# Nanobody substitutions against a Fusarium SnoaL-like protein

The target was a SnoaL-like domain-containing protein from Fusarium, possibly a single domain of it.

Target sequence: MLLSHLSIFLFAACGTSCTAPEPHTHDHKEDQTPANQQTYIKPLPCNAIIPAPSEQITSQRFQQFVNDFVVKKDLSGAFSLISSNYINHHPGAEDGPDAAWELLSPIWPNNTFQLRRTLFKGNFGWLNYHSSTAGEIIDKFRWENGCIVEHWDDGEVWPTAVVHEEL

Starting nanobody (VHH), numbered sequentially along the chain: QVQLQESGGGLVQAGGSLRLSCAGSGRTSSIFVTAWFRQAPGKEREFVSSIILINGITVYRDSVKGRFTIARDNAANAVYLQMNSLKPEDTAVYYCAAKVGLFGSAYWGQGTQVTVSS

The two are predicted to dock like this:
């Protein structure tokens, strides 16, 4: 295995990880390739699309995010849709995707998911799933210029009333 | 909110042991993963170990595997890092981190210094 460089575990504090990404490594002086040392490559932040894409196109990008995150377990693909300016509405948590990347990437192979439902309306996507590590979750995402820019997960409920308000 | 406080750091000879503790206060029941990171002078902070609290699965950096053990103390609402066979390369400030929700940011402690002398 050529783990020739530091893993993608960069930016451990203040949104930075301590380790660099590795493409793949082969090194005869290291331990044997451990099953749990699979390294995800931290993607570049989502680039804003200007002019802003339609709701339909944004909905397709939300479905791409859901597929990467829940179905394929492709953390790199999922995070490529998140803005560097991402705002997290969890009380006391740091904004930005870096801390989430640092804590999730080492444990991501240990997650299993069961998708429940998705909804996209206006600039918001809702995702409901079961995670083997975090339990039953409803996430709400705000999209701007084709990227995830805001997130809620504390006390979120499924938005049946919101679907009807545009009439 | 979650507040984390590390303890148990100090000076130890190579080959010795230390136990670090991460005590949580506030809304700690929502934490799903607790991890240890470390940062040596002039280096980027690096992952050391984590534990998924609901199922007890642990992850270790290769260089500490077999020497370090992360464990939960249910009675004390704390997570420990037992560090055995310490090497001078383990010298760093050790930080506890916890995560609530898959997309939330981490909560961090203030850090505790570990110094391993040869």
């Amino acid at each position: 295995m050529l783990l020739s460089h530091l893993s993608i575990f960069l930016f451990a504090a203040c949104g930075t990880s301590c380790t660099a990404p590795e493409p793949h490594t082969h090194d005869h002086k290291e331990d044997q390739t451990p099953a749990n040392q699979q390294t995800y490559i931290k993607p570049l932040p989502c680039n804003a699309i200007i002019p802003a894409p339609s709701e339909q196109i944004t909905s397709q990008r939300f479905q791409q995010f859901v597929n990467d995150f829940v179905v394929k377990k492709d953390l790199s693909g999922a995070f490529s849709l998140i803005s560097s300016n991402y705002i997290n509405h969890h009380p006391g948590a740091e904004d930005g995707p870096d801390a989430a990347w640092e804590l999730l990437s080492p444990i991501w192979p240990n997650n299993t998911f069961q998708l429940r439902r998705t909804l996209f309306k206006g600039n918001f996507g809702w995702l409901n799933y079961h995670s083997s590590t975090a339990g039953e979750i409803i996430d709400k995402f705000r999209w701007e210029n084709g990227c995830i820019v805001e997130h809620w997960d504390d006390g979120e409920v499924w938005p049946t009333a919101v679907v009807h308000e545009e009439l | 909110q979650v507040q984390l406080q590390e303890s148990g750091g100090g000076l130890v000879q190579a080959g010795g042991s230390l136990r670090l503790s991460c005590a949580g206060s506030g809304r700690t029941s929502s934490i799903f993963v607790t991890a240890w990171f470390r940062q040596a002078p002039g280096k980027e902070r690096e992952f050391v170990s984590s534990i998924i609290l609901i199922n007890g699965i642990t992850v270790y950096r290769d260089s500490v595997k077999g020497r370090f053990t992360i464990a939960r103390d249910n009675a004390a609402n704390a997570v420990y890092l037992q560090m055995n066979s310490l090497k001078p390369e383990d010298t760093a400030v050790y930080y506890c981190a916890a995560k609530v929700g898959l997309f939330g940011s981490a909560y961090w402690g203030q850090g505790t210094q570990v110094t391993v002398s040869s």

The structures and binding effects described here were all predicted by computer, and none was measured at the bench.

## V33A

Computed binding went down sharply with V33A in CDR1. In the starting design, which served as the current lead, V33 lay against the target's helix residue I107. The alanine mutant could not be placed reliably on the target. Alanine lacks valine's branching methyl groups, so it may have left a gap in this hydrophobic contact.

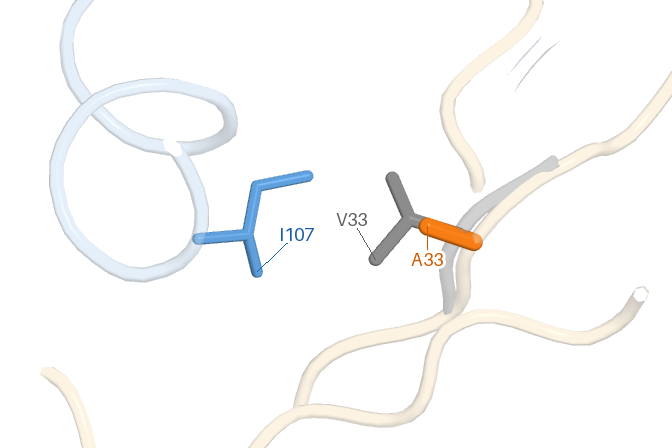
V33A beside target I107, with the mutant overlaid on the earlier pose, the old side chain gray, the new one orange and the target blue. Here and below, any dashes link polar atoms that lie close in one sampled model; the text counts only contacts that most of the models share.

## F103Q

The CDR3 substitution F103Q was predicted to impair binding severely. The nanobody's F103 had occupied a largely aromatic pocket formed by target F65, F69, F79, I82, F141 and H151, while its backbone hydrogen-bonded to target Y86 and N88. No dependable complex emerged with glutamine. Its polar amide was probably a poor replacement for a ring in such nonpolar surroundings.

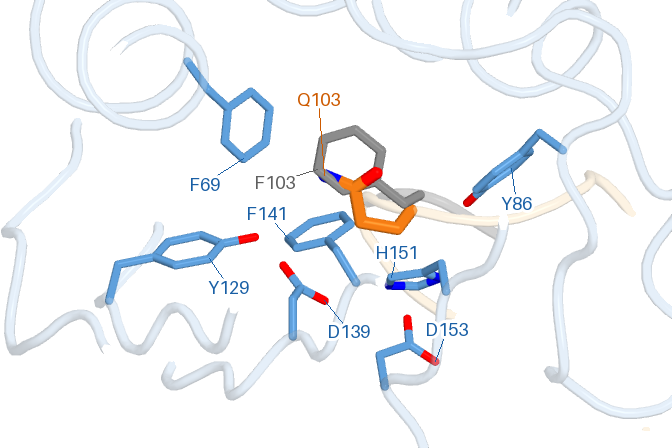
F103Q superimposed on the earlier pose, with target F69, Y86, F141 and H151 among the residues drawn.

## F103S

F103S, at the same CDR3 position, was far inferior to the current lead by the score, and its placement was uncertain. Serine could in principle make the same backbone hydrogen bonds, but would leave most of the pocket empty. Together with the glutamine mutant, this suggested that the pocket needed a large hydrophobic side chain.

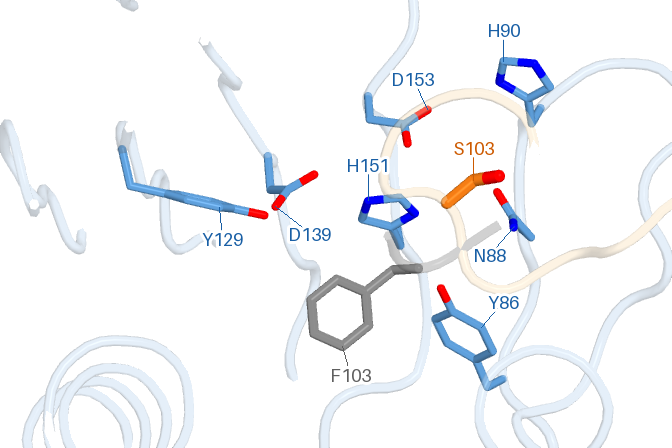
F103S laid onto the earlier pose, near target Y86, N88 and H151.

## Y107K

Replacing Y107 of CDR3 with lysine was expected to hurt binding badly. The tyrosine had hydrogen-bonded to the backbone of P91 in a target loop, and the mutant had no trustworthy binding mode. A flexible, positively charged chain may have suited this loop poorly, though the contacts did not establish why.

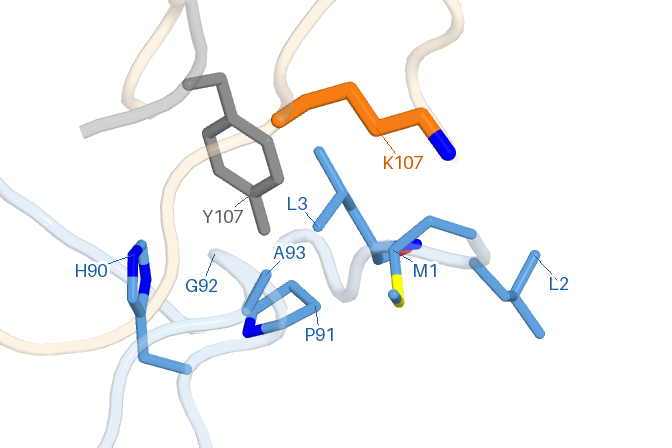
Y107K with target H90, P91, G92 and A93.

## I52H

The CDR2 substitution I52H was predicted to be highly damaging. I52 had rested against target I107 and T133, whereas the histidine mutant's position on the target was unresolved. A wider, more polar ring plausibly fitted badly where a compact aliphatic group had been.

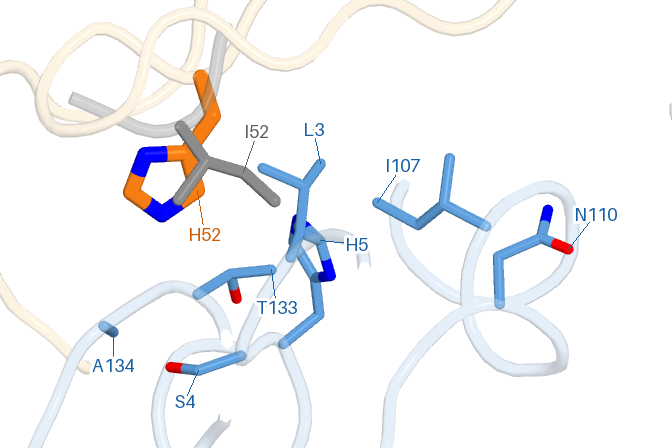
I52H near target I107, N110, T133 and A134.

## A106E

With A106E in CDR3, computed binding went down. The alanine had only grazed A99 and L103 on the target helix, and the glutamate mutant gave no convincing complex. Even this lightly engaged position may have had little room for a longer, charged side chain beside a hydrophobic surface.

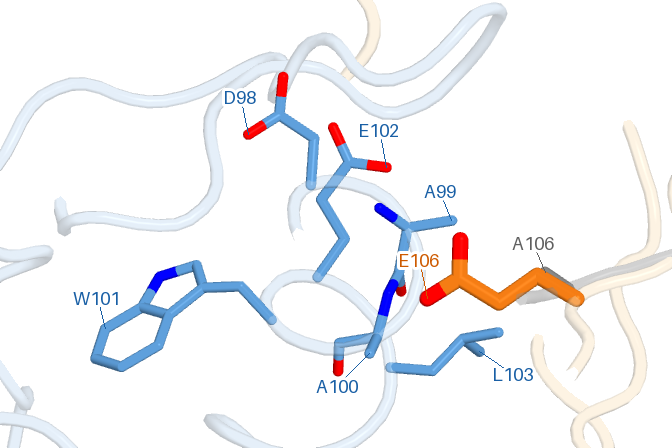
A106E overlaid on the earlier pose, alongside target A99, E102 and L103.

## K99R

K99R in CDR3 left the mutant far inferior by the score. Despite its charge, K99 had contacted nonpolar target residues, A100, L103 and L104, presumably through its hydrocarbon stem. The arginine mutant could not be docked with confidence. Its broad, charged guanidinium group was probably harder to accommodate on this patch.

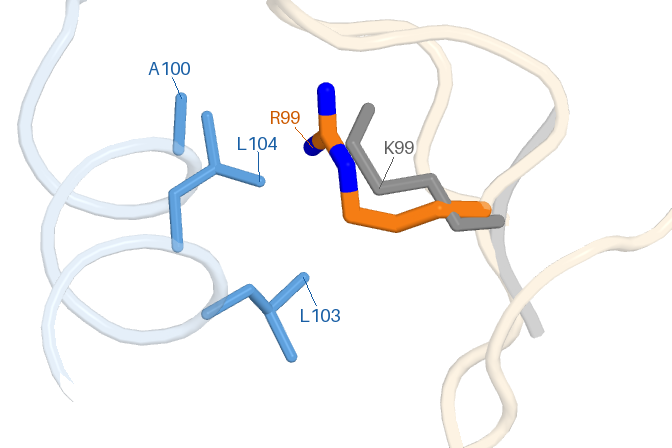
K99R facing target A100, L103 and L104.

## L53W and K99M

Combining L53W in CDR2 with K99M in CDR3 was predicted to improve binding, and this mutant became the current lead. Neither leucine nor tryptophan at position 53 touched the target consistently. M99 kept the lysine's contacts with target A100, L103 and L104, and the nanobody's A106 now settled against target A99.

Methionine offers a flexible, unbranched chain without the charge, which would suit this hydrophobic patch. However, neither substitution was tried alone, so an indirect contribution from W53 remained possible.

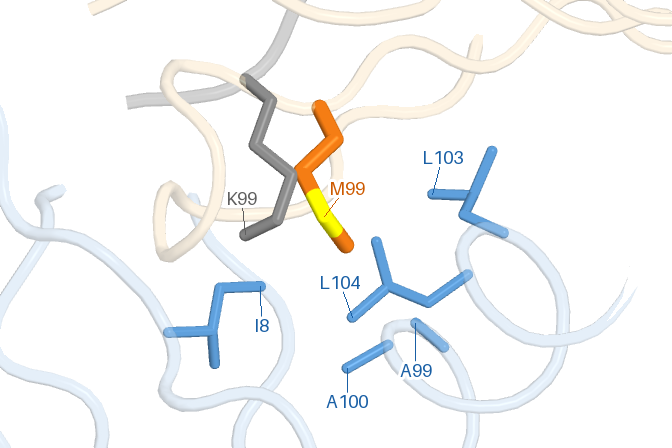
K99M with target A99, A100, L103 and L104.

## F32I

F32I in CDR1 was predicted to be advantageous and was carried forward. The phenylalanine had touched target L104, I107, T133 and A134, while isoleucine retained only A134. The nanobody shifted on the target, bringing its V59 against target I107 and separating its A106 from target A99. Since position 32 itself lost contacts, the benefit may have come from a smaller side chain letting the whole interface seat differently.

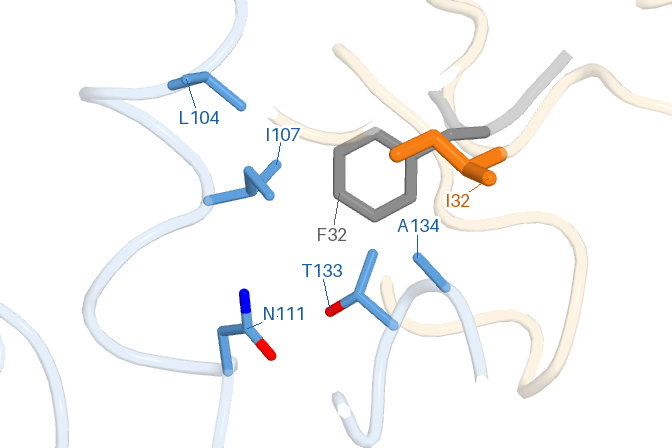
F32I among target L104, I107, T133 and A134.

## R27Y and I32V

The CDR1 pair R27Y and I32V was predicted to be tolerated, with about the same binding as the current lead, and was not kept. Tyrosine gave up R27's salt bridge to target D154 and found no lasting contact. V32 touched target T133 as well as A134.

Elsewhere, the nanobody's V33, I52 and A106 gained contacts with target L103, N110 and A99, respectively, while its V59 left target I107. Either the salt bridge mattered little or the new packing offset its loss.

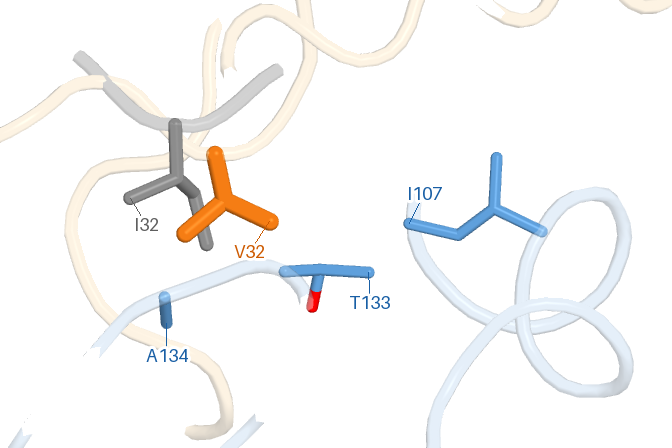
I32V beside target I107, T133 and A134.

## G104E

G104E in CDR3 was expected to hurt binding, and the current lead stayed. The glycine had made only glancing contact with target Y86, N88, A93 and A100. Glutamate reached target H90 and D153, placing its negative charge close to the aspartate's. The nanobody's A106 gained a contact with target L103, and its F103 lost a backbone hydrogen bond to target H151. Repulsion from D153 was a likely cause, perhaps compounded by losing glycine's backbone flexibility.

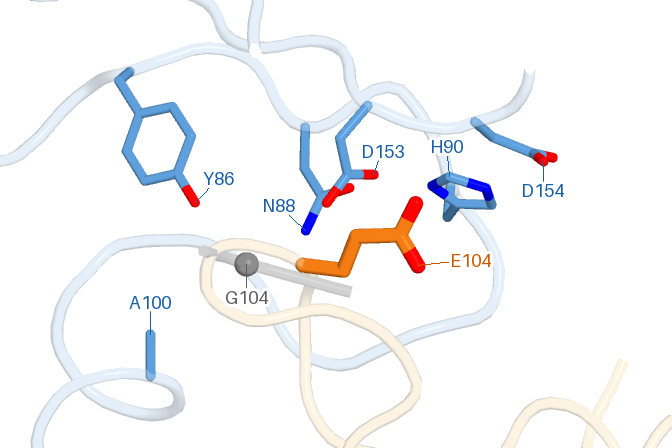
G104E near target Y86, N88, H90 and D153.

## I52P

Computed binding went up with I52P in CDR2, making this mutant the current lead. Proline kept the isoleucine's contact with target I107 but not with T133. The nanobody's I54 gained target A134 and its Q1 gained target P91, although its F103 lost the backbone hydrogen bond to target H151.

Unlike the histidine tried here earlier, proline is compact and nonpolar. It also restricts the backbone, and may have held CDR2 in a favorable shape.

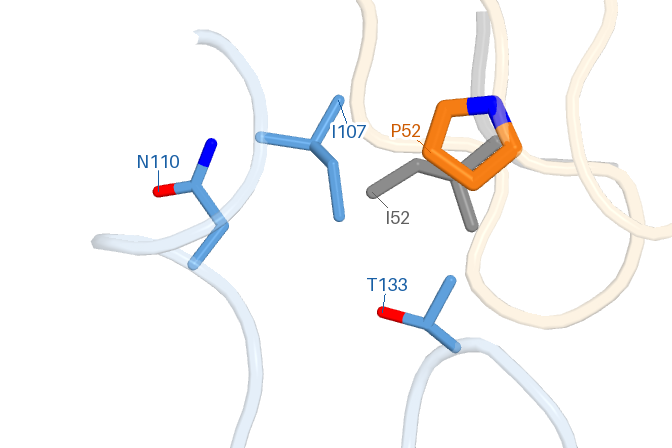
I52P with target I107, N110 and T133.

## Y107Q

Y107Q in CDR3 left computed binding essentially unchanged and was not adopted. In the current lead, the tyrosine hydrogen-bonded to the backbone of target P91 and lay against G92 and A93. Glutamine only brushed these residues.

The nanobody's P52 moved from target I107 to T133, its V59 gained target N110, and its M99 gained target I107. Its Q1 and I57 lost target P91 and N110, respectively. The tyrosine's hydrogen bond thus appeared dispensable in this lead, hinting that the earlier lysine result reflected charge or a less forgiving starting design.

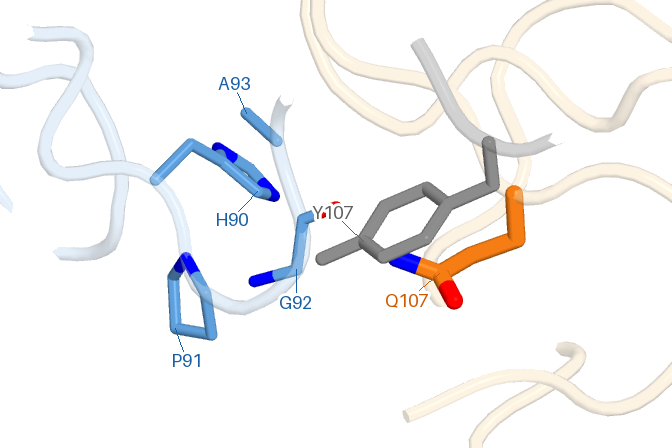
Y107Q alongside the target loop of H90, P91, G92 and A93.

## I32F and L102H

Together, I32F in CDR1 and L102H in CDR3 were predicted to impair binding. The restored F32 touched target A134, as isoleucine had. L102 had nestled among target F69, W108, F113, Y129, T133 and A134. Histidine kept only W108 and Y129, adding a hydrogen bond to Y129 and a backbone hydrogen bond to target D153.

The nanobody's F103 gained packing with target Y86 and its P52 traded target I107 for T133, while its I57 and V59 lost target N110 and P106. The new hydrogen bonds may not have repaid the lost hydrophobic packing, but reversing the favorable F32I substitution could also have contributed.

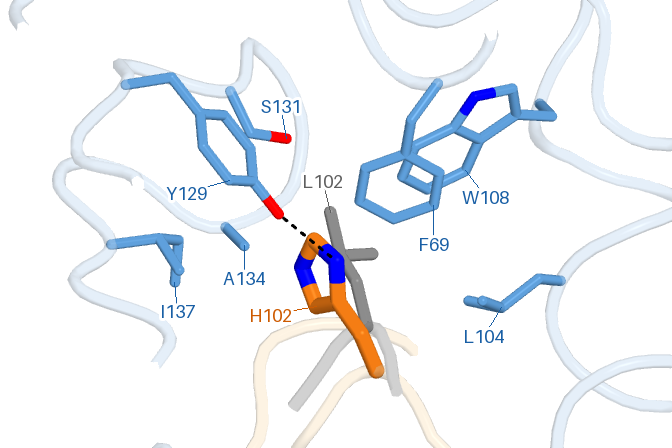
L102H among target F69, W108, Y129 and A134.

## I32F and V100L

Pairing I32F in CDR1 with V100L in CDR3 sent computed binding down steeply. F32 touched target L104 in addition to A134. V100 had rested on target H90, but the longer leucine only skimmed H90 and D153. The nanobody's V59 lost target I107, and its L102 lost target T133 and A134. The added bulk may have disturbed how CDR3 sat in its pocket, although the effects of the two substitutions could not be separated.

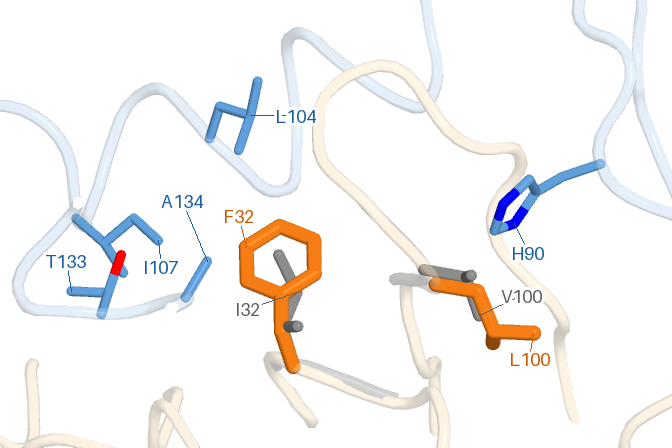
I32F and V100L with target H90, L104, I107, T133 and A134.

## M99L and L102I

The CDR3 mutant carrying M99L and L102I was inferior to the current lead by the score. L99 kept target L103 and L104 but lost A100. I102 kept target F69, Y129 and A134 and gained L104, while losing W108, F113 and T133. Both substitutions preserved hydrophobic character, so shape was the likely problem: leucine branches where methionine does not, and isoleucine branches nearer the backbone than leucine. Either or both could have been responsible.

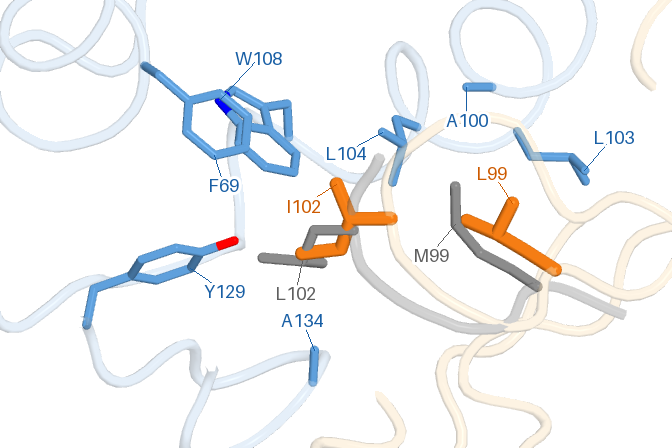
L102I and M99L with target F69, A100, L103, L104, W108 and Y129.

## The final design

The best design overall was the I52P mutant, carrying F32I, I52P, L53W and K99M. It was far superior to the starting nanobody by the score, and its interface was predicted with confidence.

Final sequence: QVQLQESGGGLVQAGGSLRLSCAGSGRTSSIIVTAWFRQAPGKEREFVSSIPWINGITVYRDSVKGRFTIARDNAANAVYLQMNSLKPEDTAVYYCAAMVGLFGSAYWGQGTQVTVSS

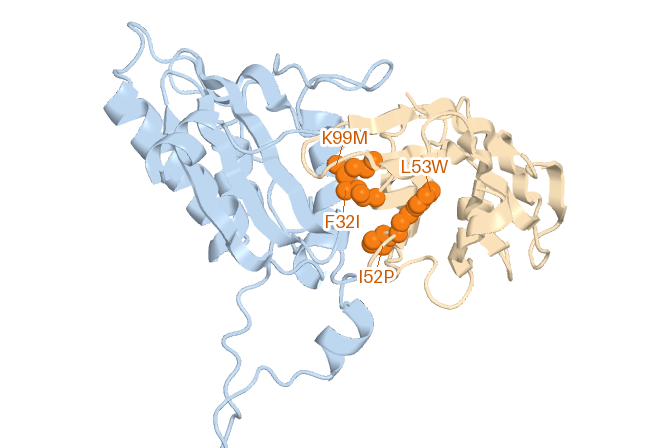
The whole final complex, with the target pale blue, the nanobody pale orange and the side chains that differ from the start as orange spheres.

## What this target wants from a binder

The predictions favored a hydrophobic CDR3 anchor. Phenylalanine at binder position 103 filled the pocket around target F65, F69, F79 and F141, and leucine at 102 fitted beside target W108, F113 and Y129. Uncharged, flexible methionine at binder position 99 appeared to suit target A100, L103 and L104, though it was introduced together with W53.

Around this anchor, the models favored compact nonpolar side chains on the binder: isoleucine at 32 against target A134, proline at 52 against target I107, and valine rather than alanine at 33. Binder V100 on target H90, and the small G104 and A106, were best left alone. Framework F37 and F47 covered the target helix, and R45 formed a salt bridge with target E102, but these were never varied. The binder's R27 salt bridge and Y107 hydrogen bond appeared more negotiable.

The predictions argued against polar replacements for binder F103, histidine at 52, arginine at 99, lysine at 107, and glutamate at 106 or at 104, where it approached target D153. Extra contacts alone did not signal better predicted binding, and the shape and charge of each side chain seemed the better guide.